Recognition of a cyanobacterial sigma-70 region 4 protein by a nanobody

The target was an RNA polymerase sigma-70 region 4 domain-containing protein from Cyanobacteriota, possibly a single domain of it. The binder was a nanobody of 126 residues.

Target sequence: MLPDEVVAVECLKGDLRALLEQLPELQGQVMRMRYGIEDGEPMSLTAIGRHLGISRDRVRNLERDGLANLRRRREAVQAYVAS

Starting binder: EVQLVESGGGLVQPGGSLRLSCAASGRAISSYESAWYRQAPGKGRELVAGIGWLGIVSYADSVKGRFTISRDNAKNTLYLQMNSLRPEDTAVYYCAAFDLEGILSLLLGRSAILYWGQGTLVTVSS

The predicted pose of the binder on its target:
């Protein structure tokens, strides 16, 4: 990844962090680890599972549900701001 | 998909001000994370300022306190107010937009679809 693209990614993590705080606790944890929001590189689903003591399949489902929730919350903000 | 067109660039003396505009069409600019980037001759493209769909703004250290990013959803336009301009601010300025999937892909170190304007030249010189 080009250096200027990396800088852009770090500047935009704040929006994601704010939305992720609104998710159910475990979904939020999985999403933060998956996308490296707090302090590190993105983790694989397997590594997240080892860290949290849950199966890789459970992690995948939590990510899927977390993404769906994130999209809904972003759409709600968009509707409010656009009106 | 969104289409972006920048305007407002020009020649300005050091200490001067300019306001750049980025008119969006096809989609609402509020649907995107948006940013201004710049590219000086012979250098890479660098982030100048960003604004998210939640209204959180961020700035490069080199422009903090001098530049202000804003968005007018009714006019579907992103702005960059540039004050106290310096010769090192000379560059082609681009607006860019990212959807959620694009941001997530970038976070995973993957290529992402970003929407770019064509750029507007800002020259700061005596």
């Amino acid at each position: 990844m080009l250096p200027d693209e990396v800088v852009a990614v770090e500047c935009l993590k704040g929006d994601l962090r704010a939305l992720l705080e609104q998710l159910p606790e475990l979904q939020g944890q999985v999403m933060r680890m998956r996308y490296g929001i707090e302090d590190g590189e993105p983790m694989s689903l397997t590594a997240i599972g080892r860290h949290l003591g849950i199966s890789r399949d459970r992690v995948r489902n939590l990510e899927r549900d977390g993404l769906a929730n994130l999209r809904r919350r972003r759409e709600a903000v968009q509707a409010y701001v656009a009106s | 998909e969104v289409q972006l067109v920048e305007s407002g660039g020009g020649l300005v003396q050091p200490g001067g001000s300019l306001r750049l505009s980025c008119a969006a069409s096809g989609r609402a600019i509020s649907s995107y994370e948006s940013a201004w980037y710049r590219q000086a001759p012979g250098k890479g493209r660098e982030l100048v300022a960003g604004i998210g769909w939640l209204g959180i703004v961020s700035y490069a250290d080199s422009v903090k306190g001098r530049f202000t990013i804003s968005r007018d959803n009714a006019k579907n336009t992103l702005y960059l107010q540039m004050n106290s301009l310096r010769p090192e601010d000379t560059a082609v300025y681009y607006c860019a937009a990212f959807d959620l999937e694009g941001i997530l892909s970038l976070l995973l170190g993957r290529s992402a679809i970003l929407y770019w304007g064509q750029g507007t030249l800002v020259t700061v010189s005596s």

The site was mostly helical and combined hydrophobic target residues, such as L12, L16, Y35 and L70, with charged ones, such as D15, R34, R71 and R74. Numbering is sequential along each chain and follows no antibody scheme. All structures and outcomes here were predicted by computation, without experimental confirmation. Each variant was made from the running best, initially the starting binder, and compared with it.

1. I56V shortened a side chain in the binder's CDR2 loop that only grazed target G14 and D15. The mutation appeared inconsequential for predicted binding and was not kept. The valine still brushed target D15, which suggested that the missing methyl group had contributed little.

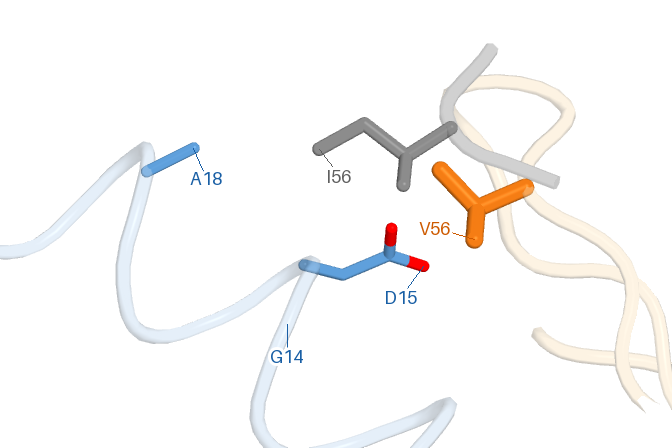
I56V near target G14, D15 and A18, with the old side chain in gray, the new one in orange and target residues in blue. Only one of the repeated predictions is pictured each time, with dashes for its possible hydrogen bonds; the description keeps to bonds found in a majority of the models.

2. I56P replaced the same lightly engaged isoleucine with proline, which restricts the backbone. The variant was predicted to bind about as strongly as the running best, which stayed in place. The proline rested against target C11, so this position seemed able to exchange one modest contact for another.

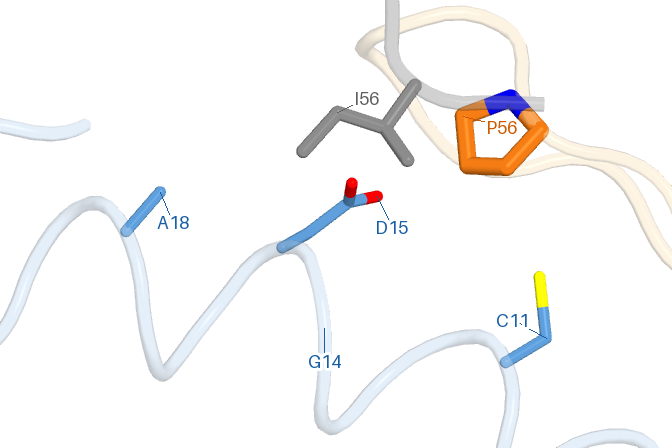
I56P near target C11, G14, D15 and A18.

3. L106F put an aromatic ring in place of a CDR3 leucine that lay against target M1 and V9. The modeled complex suggested essentially no change in binding, and the leucine was retained. The phenylalanine met target E5, V7, V9 and L12, while binder L47 gained contact with target A8. A wider spread of contacts evidently did not amount to a better fit.

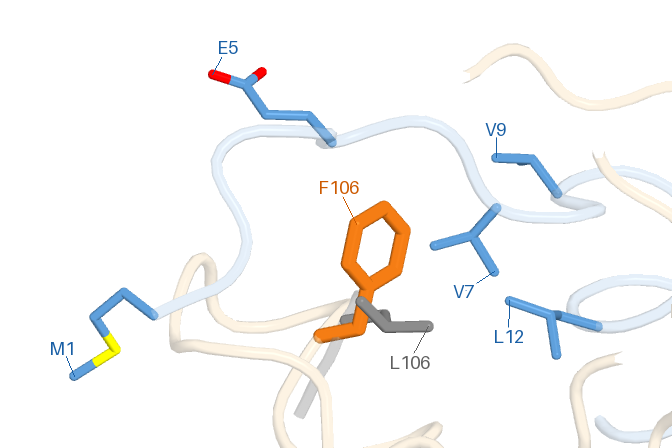
L106F with target M1, E5, V7, V9 and L12.

4. L108Y altered a CDR3 leucine nestled against target R34, Y35 and P42. The model suggested that the mutation severely hindered recognition, and it was discarded. The variant could not be placed reliably on the target, leaving its contacts unknown. The longer, flatter tyrosine may not have fitted the space that leucine occupied.

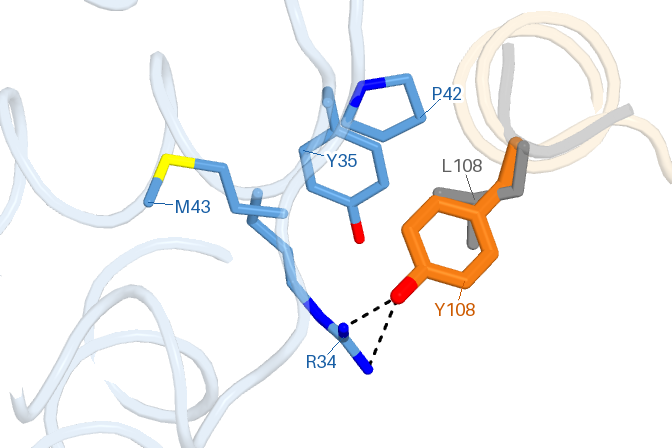
L108Y with target R34, Y35, P42 and M43.

5. S31W enlarged a CDR1 serine whose link to the target was a backbone hydrogen bond with R74. Introducing it greatly increased predicted affinity, and the variant became the running best. W31 lay against target R74, E75 and Q78, with backbone hydrogen bonds to R74 and Q78. Binder S30 gained a backbone hydrogen bond to target R74 and a hydrogen bond to Q78, and binder L47 reached target A8. The broad indole probably covered the aliphatic stems of these long polar side chains and steadied the loop for hydrogen bonding.

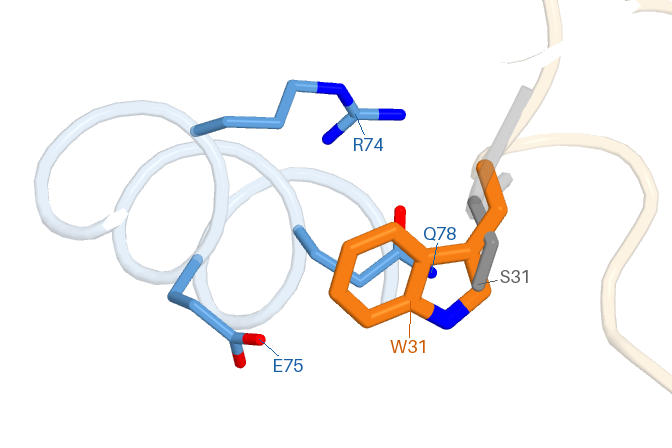
S31W with target R74, E75 and Q78.

6. R110W removed a CDR3 arginine that sat close to the like charge of target R34. The mutation was expected to lower affinity, according to the model, and was not kept. The tryptophan found no lasting contact with the target. Relief of repulsion should in principle have helped, so the contacts did not explain the loss.

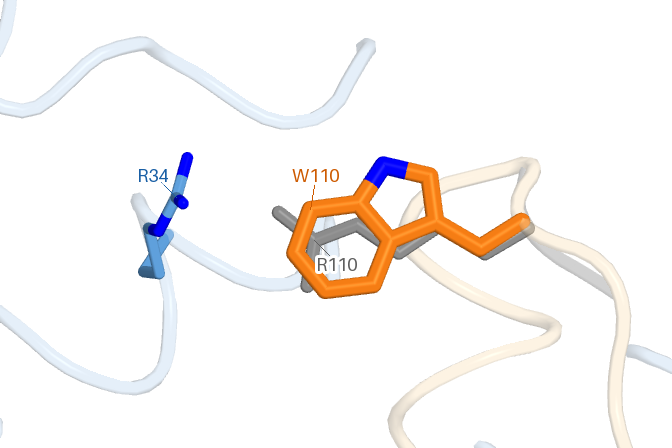
R110W with target R34.

7. L54K placed a positive charge in CDR2, where leucine had leaned on target V77. The mutation appeared highly detrimental to predicted binding and was dropped. The lysine merely skimmed target A18 and formed no salt bridge with nearby D15. Binder L104 lost target L16, although binder S30 added a backbone hydrogen bond to target Q78. The likely cost was a hydrophobic contact surrendered without a charge pair in return.

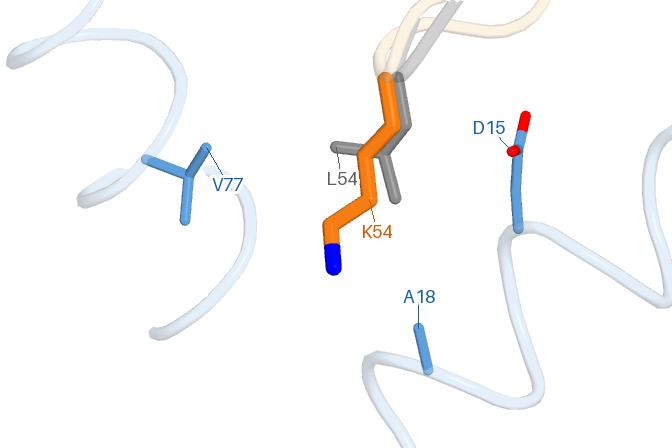
L54K with target D15, A18 and V77.

8. L104Q substituted a polar amide for a CDR3 leucine seated among target L16, Y35 and L70. The variant was predicted to bind far less strongly than the running best and was set aside. No trustworthy arrangement of the complex emerged. Burying glutamine in this largely nonpolar patch would plausibly strip it of water without satisfying its hydrogen bonds.

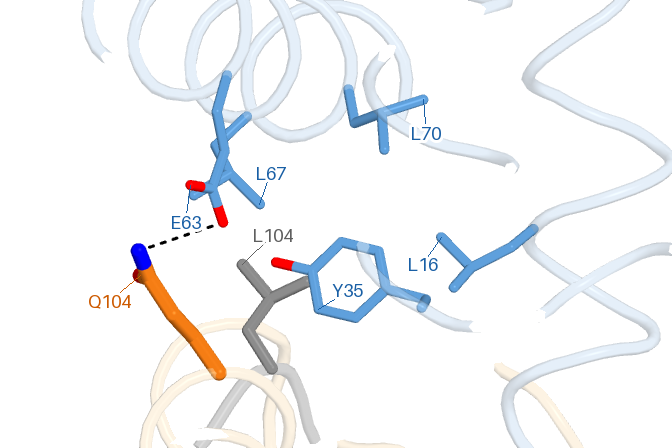
L104Q with target L16, Y35, E63, L67 and L70.

9. G52L added a side chain to a CDR2 glycine in marginal contact with target D15. The modeled complex suggested much looser binding, so the glycine stayed. The leucine reached target C11 and L12, but binder S30 lost its backbone hydrogen bond to target R74, and binder L47 and L100 lost their packing against target A8 and R74, respectively. The added bulk probably levered the binder out of register.

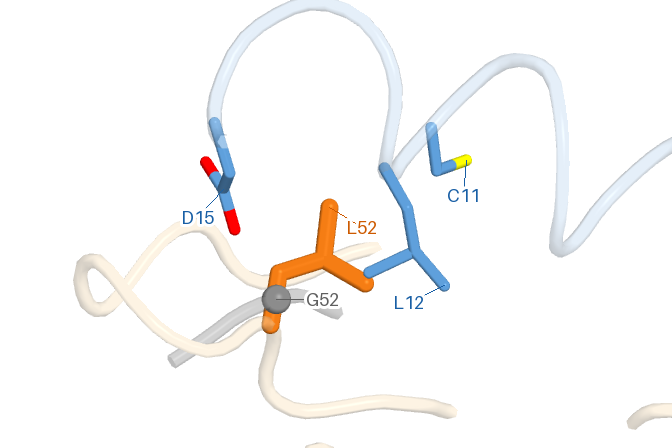
G52L with target C11, L12 and D15.

10. L104M exchanged the binder leucine among target L16, Y35 and L70 for an unbranched hydrophobic residue. The model suggested that this hindered recognition, and the leucine was again retained. Methionine touched the same residues, so the contacts alone gave no explanation. As the loss was smaller than with glutamine, nonpolar character seemed to meet part of the requirement, with leucine's shape and lower flexibility perhaps supplying the rest.

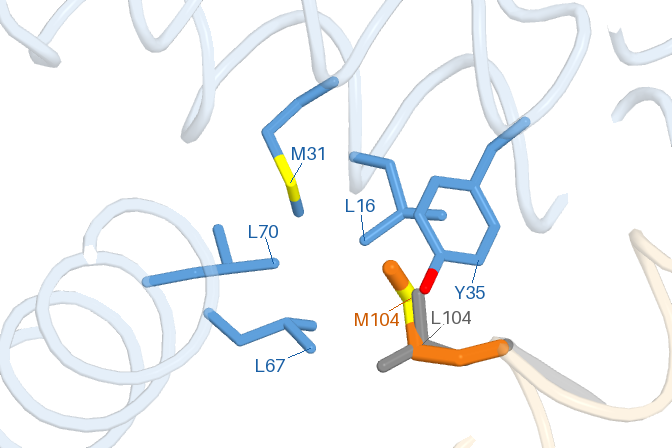
L104M with target L16, M31, Y35, L67 and L70.

11. W53S removed a CDR2 tryptophan that pressed against target D15, L19 and R74 and made a backbone hydrogen bond with D15. Introducing serine sharply decreased predicted affinity, and the variant was discarded. The backbone bond survived, and binder L54 gained one to target D15, but the ring's packing vanished along with the hydrogen bonds from binder S30 to target R74 and Q78. The indole probably both bridged the target helices and supported the neighboring CDR1.

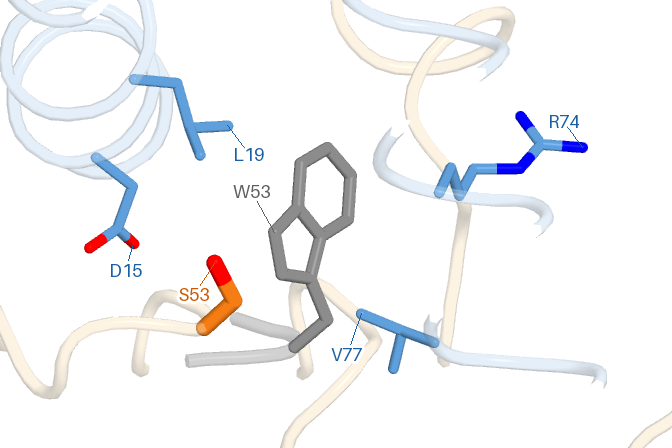
W53S with target D15, L19, R74 and V77.

12. F98L replaced a CDR3 phenylalanine in contact with target L12 by a smaller, aliphatic residue. The mutation was expected to raise affinity, and it joined S31W in the running best. L98 still met target L12, while binder I103 lost contact with target L16. These changes did not account for the gain, although leucine may have fitted with less strain.

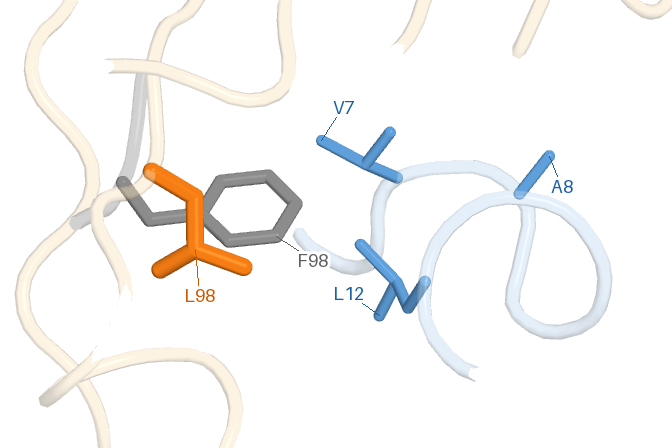
F98L with target V7, A8 and L12.

13. W31S restored the starting serine in CDR1, where tryptophan covered target R74, E75 and Q78 and made a backbone hydrogen bond with R74. The reversal appeared strongly detrimental to predicted binding, so W31 remained. Serine scarcely reached target R74 and Q78, binder S30 lost its hydrogen bonds to both, and binder L54 no longer packed against target D15. This supported the inference that the indole also organized nearby contacts.

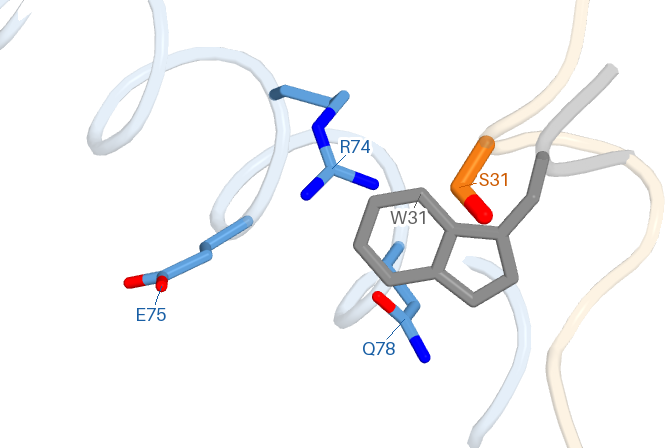
W31S with target R74, E75 and Q78.

14. S111I introduced a branched hydrophobic residue at a CDR3 serine that had no persistent contact with the target. The variant was predicted to bind about as strongly as the running best and was not adopted. Isoleucine likewise found no partner, presumably because the position lay outside the contact surface.

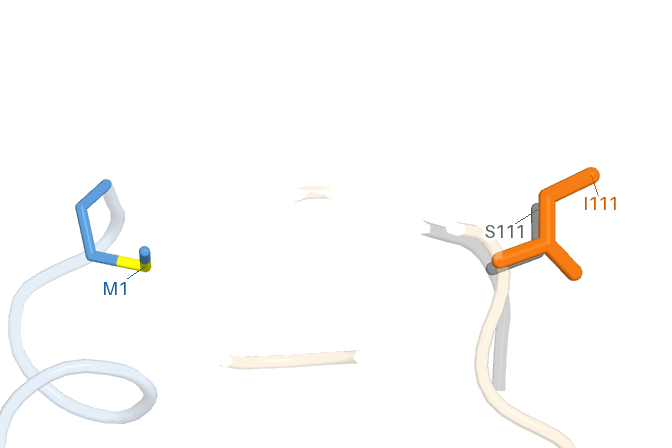
S111I with target M1.

15. S111F gave the same unengaged binder position a larger, aromatic side chain. The modeled complex suggested no appreciable change in binding, and the serine stayed. Even the ring failed to settle on the target, so additional reach seemed to offer nothing here.

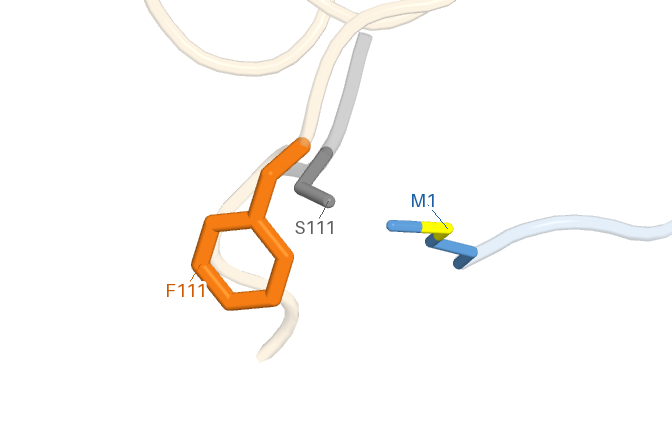
S111F with target M1.

16. L107D put a carboxylate in place of a CDR3 leucine that rested on target K13 and Y35. The mutation was expected to lower affinity greatly and was not kept. The model gave no dependable binding geometry. Although aspartate can pair with lysine, the leucine had probably used the hydrocarbon stem of K13 and the ring of Y35, surfaces poorly suited to a short, charged group.

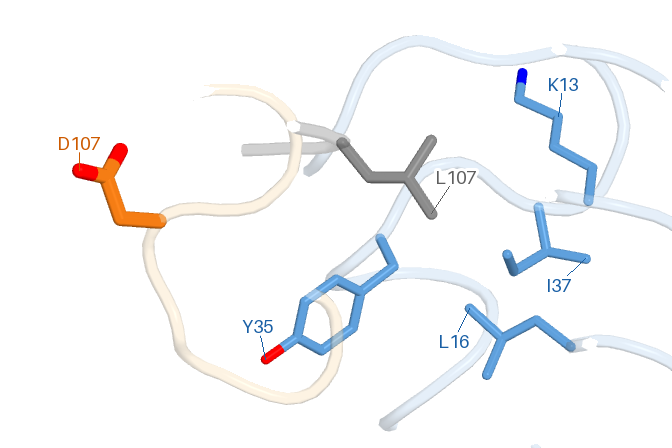
L107D, laid onto the earlier design's pose, with target K13, L16, Y35 and I37.

17. S111N placed a polar amide at the binder serine that made no stable target contact. Introducing it left predicted affinity about the same, and the running best stood. Asparagine also remained unengaged, though binder I56 gained contact with target G14. The tolerance of aliphatic, aromatic and polar residues alike pointed to a small role for position 111 in recognition.

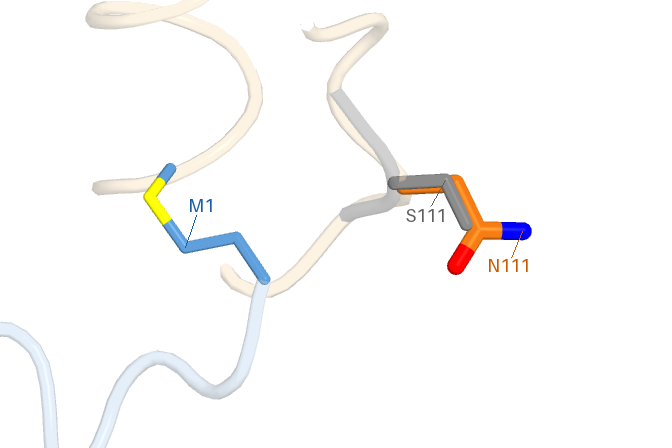
S111N with target M1.

18. I103G deleted a CDR3 side chain that bore on target L12. The model suggested that the mutation enhanced recognition, and it was carried forward. Glycine made only glancing contact with target L12, but binder W53 now packed against that residue. Binder E33 gained a hydrogen bond to the L12 backbone and ceased to press on the like-charged target D15, while binder L54 gained a backbone hydrogen bond to D15. Removing bulk may have allowed the surrounding residues to seat more favorably.

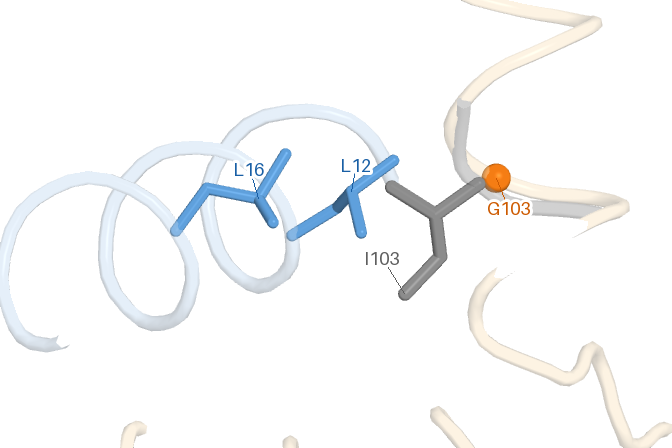
I103G with target L12 and L16.

The best design overall was S31W/F98L/I103G. It was predicted to bind far better than the starting binder, and its interface was modeled with confidence.

Final binder: EVQLVESGGGLVQPGGSLRLSCAASGRAISWYESAWYRQAPGKGRELVAGIGWLGIVSYADSVKGRFTISRDNAKNTLYLQMNSLRPEDTAVYYCAALDLEGGLSLLLGRSAILYWGQGTLVTVSS

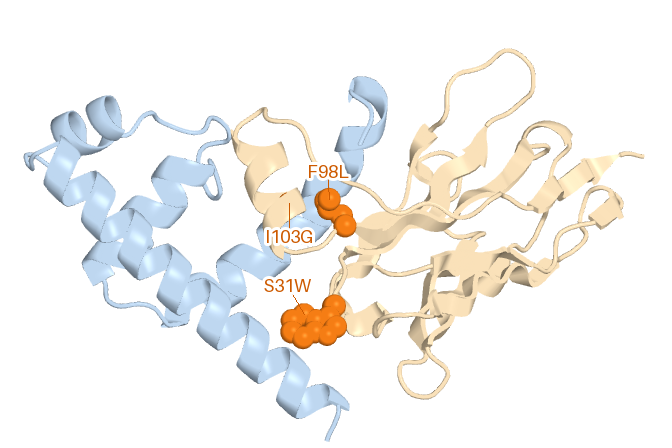
The whole final complex, with the target in pale blue, the binder in pale orange and the side chains that differ from the start as orange spheres.

For this target, the predictions favored tryptophan at binder positions 31 and 53, the first over target R74, E75 and Q78 and the second reaching from the helix bearing D15 across to R74. They favored leucine at binder position 54, against target V77, and at 104, 107 and 108, around target Y35. Binder L100 packed against target R71 and R74, and binder E101 formed a salt bridge with R71, but neither was varied. Near target L12 smaller residues were preferred, namely glycine at binder positions 52 and 103 and leucine over phenylalanine at 98.

The predictions argued against small residues in place of the tryptophans, polar or charged replacements for the leucines at 54, 104 and 107, and changes of shape such as methionine at 104 or tyrosine at 108. They also preferred binder R110 to tryptophan despite the nearby like charge. Binder positions 56, 106 and 111 accepted the substitutions tried, with no clear change in predicted affinity.